# An antibody Fv against a PhzF family protein

The target was a PhzF family phenazine biosynthesis protein from a Verrucomicrobiota bacterium, possibly just one domain of it.

Target sequence: MGKRTYEFVQLDVFTRTPLTGNPLAVFTDARGLSDGEMQALAREMNLSETTFILPRERATEARAGKQVRIFTVAEELPFAGHPTLGTALYLYNLRSDRGLKTTDEIVLDLKAGRIPVRFAADSEKSGP

Starting Fv: VH: EVQLVESGGGLVQPGKSLKLSCEASGFTFSDYWMHWVRQAPGRGLESVAYILVDGKTTKYADAVKGRFTVSRDNAKNLLFLQMNILKSEDTAMYYCARGGLGLDYWGQGTMVTVSS VL: DIQMTQSPSSLPASLGDRVTINCQASQDIGRELNWYQQKPGKAPKLLIYYASLLADGVPSRFSGSGSGRDSSFTISSLESEDIGSYYCQQDYLGTFTFGPGTKLEIK

Structure prediction before any mutation:
Amino acid sequence: MGKRTYEFVQLDVFTRTPLTGNPLAVFTDARGLSDGEMQALAREMNLSETTFILPRERATEARAGKQVRIFTVAEELPFAGHPTLGTALYLYNLRSDRGLKTTDEIVLDLKAGRIPVRFAADSEKSGP
Amino acid sequence: EVQLVESGGGLVQPGKSLKLSCEASGFTFSDYWMHWVRQAPGRGLESVAYILVDGKTTKYADAVKGRFTVSRDNAKNLLFLQMNILKSEDTAMYYCARGGLGLDYWGQGTMVTVSS
Amino acid sequence: DIQMTQSPSSLPASLGDRVTINCQASQDIGRELNWYQQKPGKAPKLLIYYASLLADGVPSRFSGSGSGRDSSFTISSLESEDIGSYYCQQDYLGTFTFGPGTKLEIK
């Protein structure tokens, strides 16, 4: 059986409160992972939360937003504020780095529902 | 313009039932999970229940568990709260609120009074 | 369950004052905390989410800070329209609990 490789980034969610780095791991393309594999990876990361981005067809993402799953070391959460804001920030910065900035909003499609996250039009804003 | 309008409140006797409705407009209702929050006269806010977009995943405050049922009709943009076996402690203004990063939109509430 | 407390329970203040309201959770909730304003006879309104982020349309004189168990809410310069009650609320791990509220009155 061949090895599978999944890329992730680890983020310190930017806030105006300097004392509370709460790192977040974001698997940037988690297509092909099972629920059990996502839970096992979250346990291996051993952070408060780990998120998994599941890319979909462009038309689907335009309508529904970016599909994201959220796991603690113990269980999946349908929603949580910290991983939602951190993952949205990653996606916002990724679009800016690639010159694809058409809006100040990132929409996440979570198990709980959709979350629009708005950002300042420039790099002055910390967090959403 | 996002609007949430509650209805169905009134005066009921202890032990009876009442069903509240919340009609949503100005946003895609089926995309958002929803909350019921209540406030007894002169008192603070209390979480009652929420329901996720699937219409199946719910959570209740301990005080109402087993007596209240939250449900939704995504096609009609309606949120419901079925309240059974009402007690005087359930007397409150009942608000519906939209879920998200905080409860960002609230209705004006519907008053429920449980009194003999 | 996560219990929330607020201090003070009642706060008389003068126009232009800097006002601070404190909120404490019974356990570490990170920054999963929101602040609401309820003017007399009105529905609550979200002011602050994720401990420190302003909701849309909220004036910059409102701010929040804190993490873990302790959070605070500040009005930098009190205006007459700020009369009402203020509630903190945690949403940690799918649970929702409000603090008991702080009644802000203009002297």

Residues are numbered sequentially along each chain, not by an antibody scheme. The site comprised two main stretches of the target: a loop bearing P78 and F79 that led into a helix at G81 to L85, and a strand running from just after A112 to R118. All structures and binding outcomes described here were predicted by computation, and none was measured.

In the starting design, heavy-chain D31 and V53 made backbone hydrogen bonds with target R114 and A112, respectively, while heavy-chain W33, L52 and L101 covered nonpolar surface across both stretches. Light-chain E32 and Y50 met the start of the helix.

## The heavy-chain loops along the target strand

The first variant carried heavy-chain G100W, in CDR-H3, where the glycine had only grazed target F79 and I115. The result was a predicted gain, and this became the working design. The tryptophan lay against target I115 and P116 and hydrogen-bonded to the P116 backbone, while neighbouring heavy-chain L101 picked up target T84. The indole probably helped by supplying both a broad surface and a hydrogen-bond donor beside the strand.

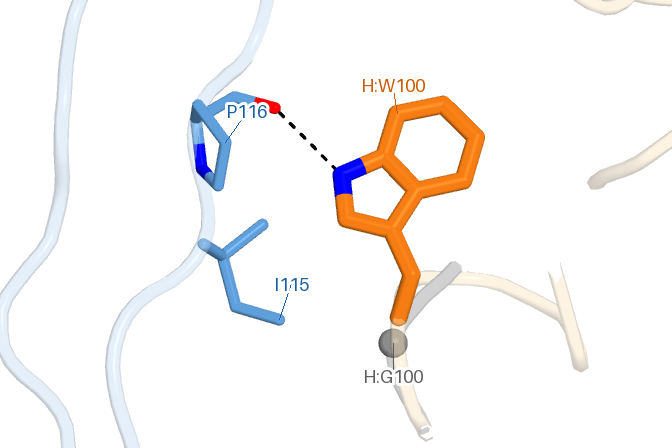
Heavy-chain G100W beside target I115 and P116, with the old residue in gray, the new side chain in orange and target residues in blue. In every panel, a dashed line is a polar contact in that particular model; some don't hold up in repeat predictions, and the text doesn't count them.

The next variant combined heavy-chain W33F and W100G with light-chain R31H and L93G. Heavy-chain W33, in CDR-H1, had covered target F79, A112, G113 and I115, and W100 had held the strand. Light-chain R31 had no stable partner, and L93 just reached target L77. A predicted loss followed, so the working design stood. The phenylalanine kept only target F79 and A112, and heavy-chain G100 gave up the tryptophan's packing and hydrogen bond. Light-chain H31 brushed target T20, while G93 made no lasting contact. Thinner packing along the strand was a plausible cause, though no mutation was tested alone.

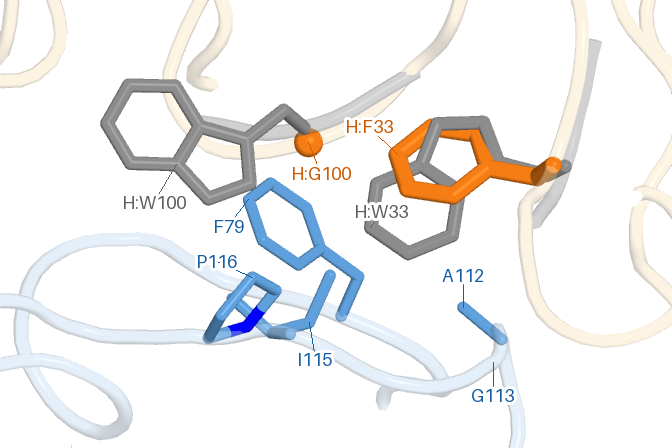
Heavy-chain W33F and W100G with target F79, A112, G113, I115 and P116.

## The CDR-L1 rim

Light-chain R31K exchanged an arginine that had no persistent target contact for another basic residue. Predicted binding was essentially unchanged, and the arginine was retained. The lysine likewise found no partner, although light-chain Y49 now rested on target P128. A conservative exchange at the rim apparently mattered little.

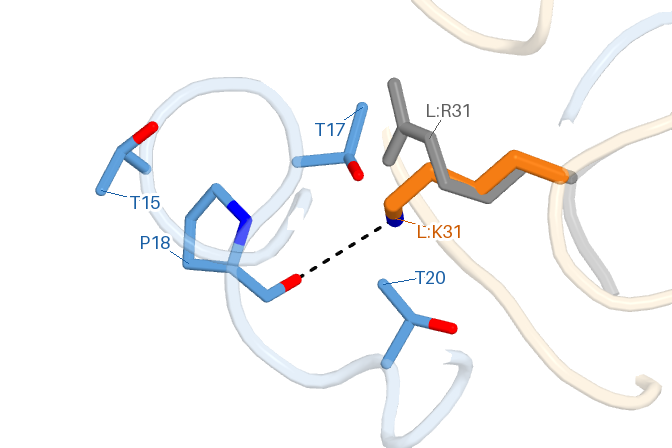
Light-chain R31K near target T15, T17, P18 and T20.

Light-chain R31Y put an aromatic ring in place of the same unengaged arginine. This brought a predicted loss and was discarded. The tyrosine did pack against target F14, so the contacts did not explain the result. Since lysine had been tolerated, positive charge may have been useful here.

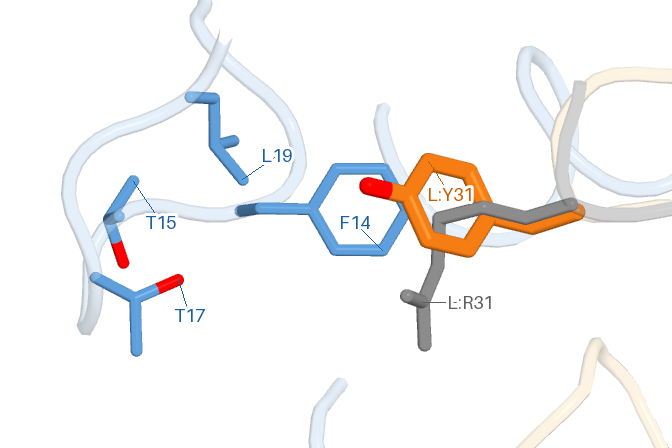
Light-chain R31Y near target F14, T15, T17 and L19.

## The nonpolar centre and its borders

Heavy-chain L101V shortened a CDR-H3 leucine that sat against target T84, L85 and I115, bridging helix and strand. The predicted loss was large, and the leucine stayed. The variant could not be placed reliably on the target, leaving no contacts to interpret. Valine, shorter and branched close to the backbone, may have been unable to span the patch.

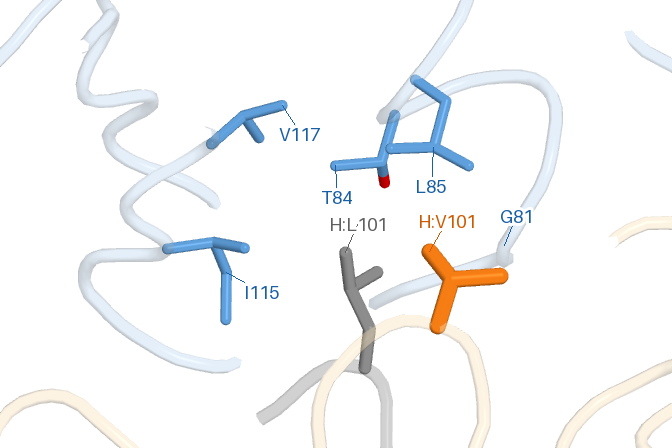
Heavy-chain L101V with target G81, T84, L85, I115 and V117.

Heavy-chain D31L, Y32I and W100Y were then made together with light-chain R31S. Heavy-chain D31 had engaged target R114 through packing, a salt bridge and a backbone hydrogen bond. Its neighbour Y32 had skimmed target R114 and P116, heavy-chain W100 had lain on target I115 and P116, and light-chain R31 had been free. The combination was dropped after a large predicted loss. No dependable binding geometry emerged. Removal of the salt bridge was one candidate cause, but it could not be separated from the other changes.

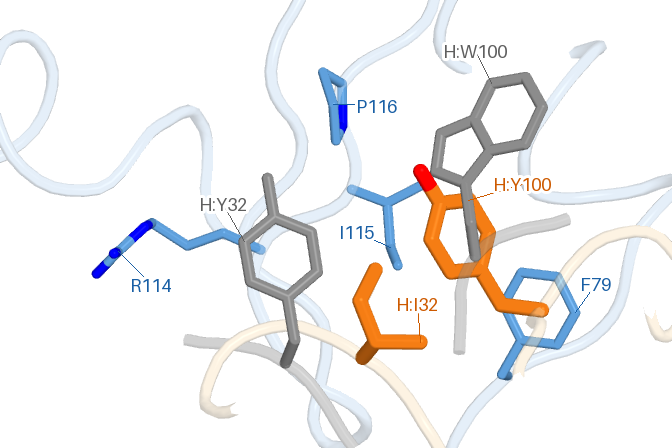
Heavy-chain W100Y and Y32I with target F79, R114, I115 and P116.

Another variant joined heavy-chain W100T to light-chain D56N, Y92H and L93V. The tryptophan still had its hold on target I115 and P116. Light-chain D56 and L93 had made glancing contact with target R118 and L77, respectively, and light-chain Y92 had none to speak of. Together the mutations gave a predicted gain, and all four entered the working design. The threonine only brushed target F79, R114, I115 and P116, none of the new light-chain residues touched the target consistently, and heavy-chain L101 lost target T84. These contacts did not account for the improvement. They did suggest that a large ring at heavy-chain position 100 was dispensable in this setting.

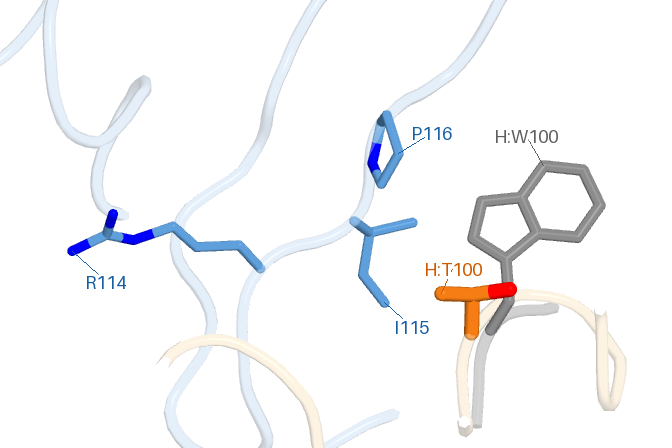
Heavy-chain W100T beside target R114, I115 and P116.

## Around target P78, F79 and R114

Heavy-chain D31T and L52F altered the aspartate paired with target R114 and the CDR-H2 leucine lying on target P78 and A112. The pair produced a large predicted loss and was not kept. Threonine preserved the backbone hydrogen bond and packing with target R114 but could not form the salt bridge, while phenylalanine touched the same residues as leucine had. The missing charge pair was the most visible explanation, although the bulkier ring might also have fitted poorly.

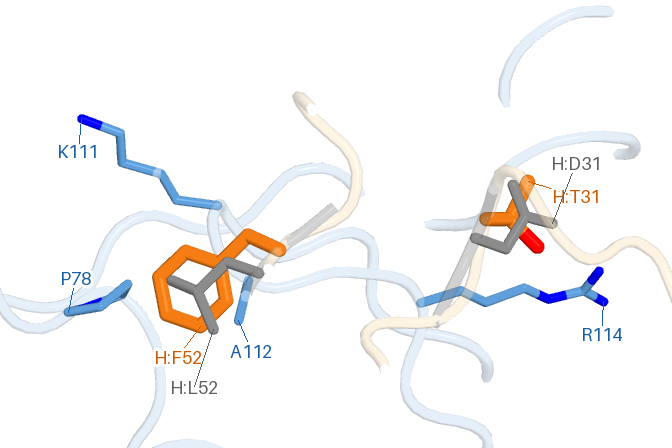
Heavy-chain D31T and L52F with target P78, K111, A112 and R114.

Light-chain D91E lengthened a CDR-L3 aspartate that just reached target F79. It registered a predicted loss, leaving the working design as it was. The glutamate packed against target F79, and light-chain L53 lost a contact with target L85. Pushing a carboxylate onto a nonpolar ring probably cost more in lost hydration than the packing returned.

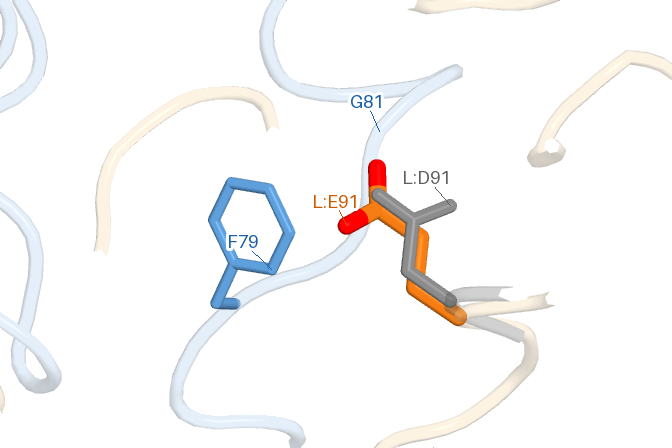
Light-chain D91E beside target F79 and G81.

Heavy-chain L52G removed the side chain that covered target P78 and A112. A large predicted loss ruled it out, and the complex had no trustworthy arrangement. Glycine presumably left this nonpolar patch bare and may also have loosened CDR-H2, where the adjacent V53 hydrogen-bonded to the target.

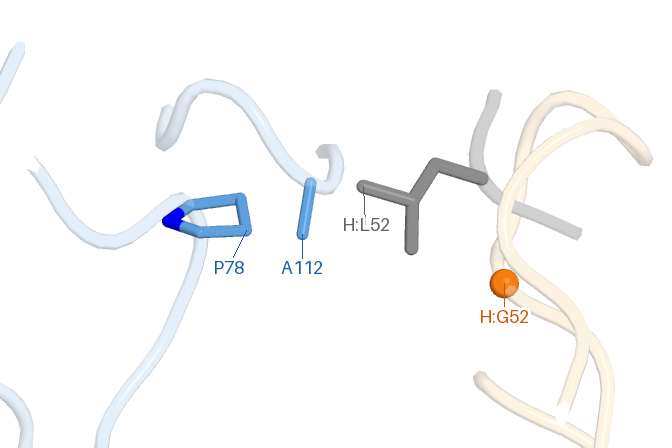
Heavy-chain L52G with target P78 and A112.

Heavy-chain G99A was paired with light-chain D91N. The glycine had made no regular target contact, and the aspartate lay at the edge of target F79. This variant showed a predicted gain and became the working design. Neither new residue added contacts of its own, but heavy-chain T100 now packed against target P116, and heavy-chain L101 regained target T84. Alanine may have steadied CDR-H3, and a neutral amide may have suited the target ring better than either acid. Their separate shares remained unknown.

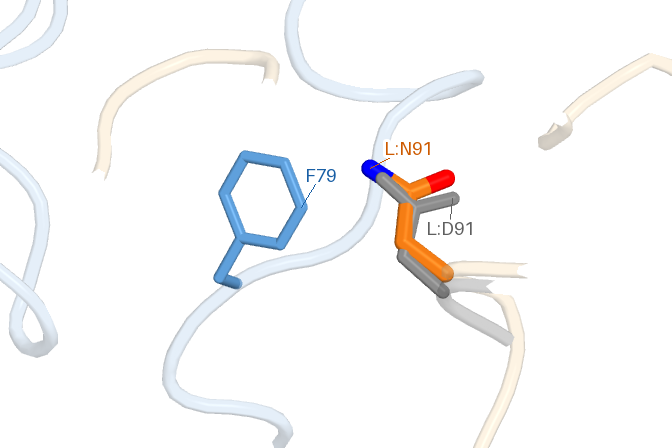
Light-chain D91N beside target F79.

## The flanks of target F79 and the light-chain periphery

Heavy-chain L101F enlarged the leucine now nestled among target F79, T84, L85 and I115. The outcome was a predicted loss, so leucine was retained. The ring kept all those partners and added target G81 and V117, yet hydrogen bonds disappeared between heavy-chain V53 and target A112 and between light-chain Y50 and target H82. Extra bulk at the centre seemingly displaced the contacts on either side. Taken with the valine variant, this pointed to a space sized for leucine.

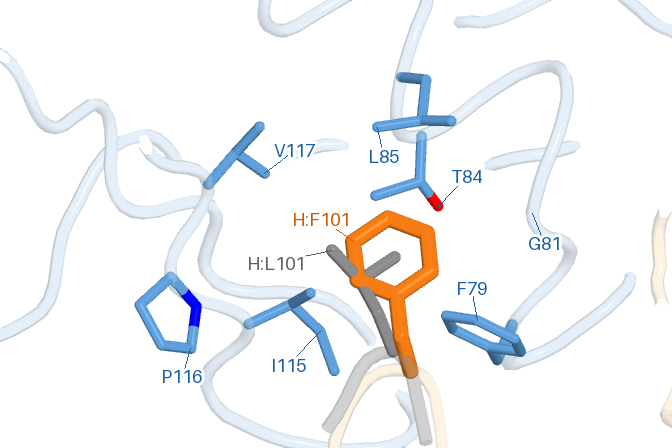
Heavy-chain L101F among target F79, G81, T84, L85, I115, P116 and V117.

Heavy-chain W33V replaced the tryptophan that, in the working design, rested on target F79 and A112. It was set aside with a large predicted loss. Valine reached only target A112, which suggested that aromatic packing against target F79 was an important part of the interface.

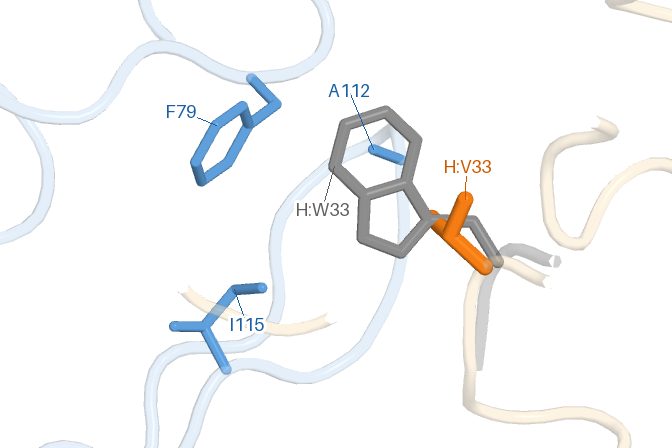
Heavy-chain W33V with target F79, A112 and I115.

Light-chain R31H and T95S changed an arginine that by now grazed target F14 and a CDR-L3 threonine with no settled target contact. A predicted loss resulted, and neither was adopted. The histidine touched target F14 just as lightly and the serine remained unengaged, so the contacts offered no explanation. A preference for positive charge at light-chain position 31 would fit the earlier variants, but the serine could equally have been responsible.

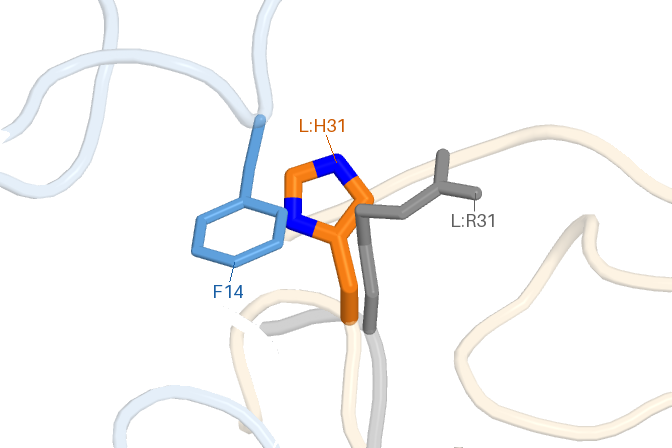
Light-chain R31H near target F14.

## The interface as a whole

The best design carried heavy-chain G99A and G100T with light-chain D56N, D91N, Y92H and L93V. It represented a large predicted gain over the starting Fv, and its interface was modelled with confidence.

Final Fv: VH: EVQLVESGGGLVQPGKSLKLSCEASGFTFSDYWMHWVRQAPGRGLESVAYILVDGKTTKYADAVKGRFTVSRDNAKNLLFLQMNILKSEDTAMYYCARATLGLDYWGQGTMVTVSS VL: DIQMTQSPSSLPASLGDRVTINCQASQDIGRELNWYQQKPGKAPKLLIYYASLLANGVPSRFSGSGSGRDSSFTISSLESEDIGSYYCQQNHVGTFTFGPGTKLEIK

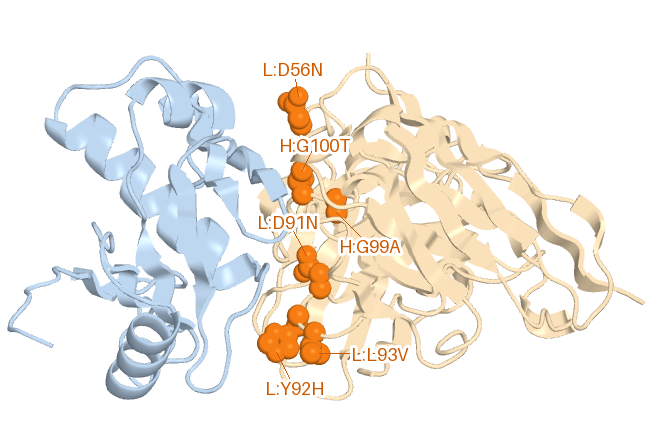
The final complex, with the target in pale blue, the binder in pale orange and side chains that differ from the start as orange spheres.

The predictions favored a closely fitted nonpolar centre: leucine at heavy-chain 101 between the target helix and I115, tryptophan at heavy-chain 33 on target F79 and A112, and leucine at heavy-chain 52 over target P78 and A112. Around it lay polar contacts, from heavy-chain V53 to the target A112 backbone and from light-chain E32 and Y50 to the start of the helix, though these positions were never varied. An acid at heavy-chain 31 facing target R114 also appeared preferable, on the evidence of combined mutations only.

More tentatively, the predictions favored alanine and threonine at heavy-chain 99 and 100, a neutral amide at light-chain 91 and a basic residue at light-chain 31. They disfavored shrinking the central nonpolar side chains, enlarging heavy-chain L101 and pressing a negative charge against target F79. Added contacts alone were a poor guide to predicted binding, particularly when they came at the expense of the surrounding hydrogen bonds.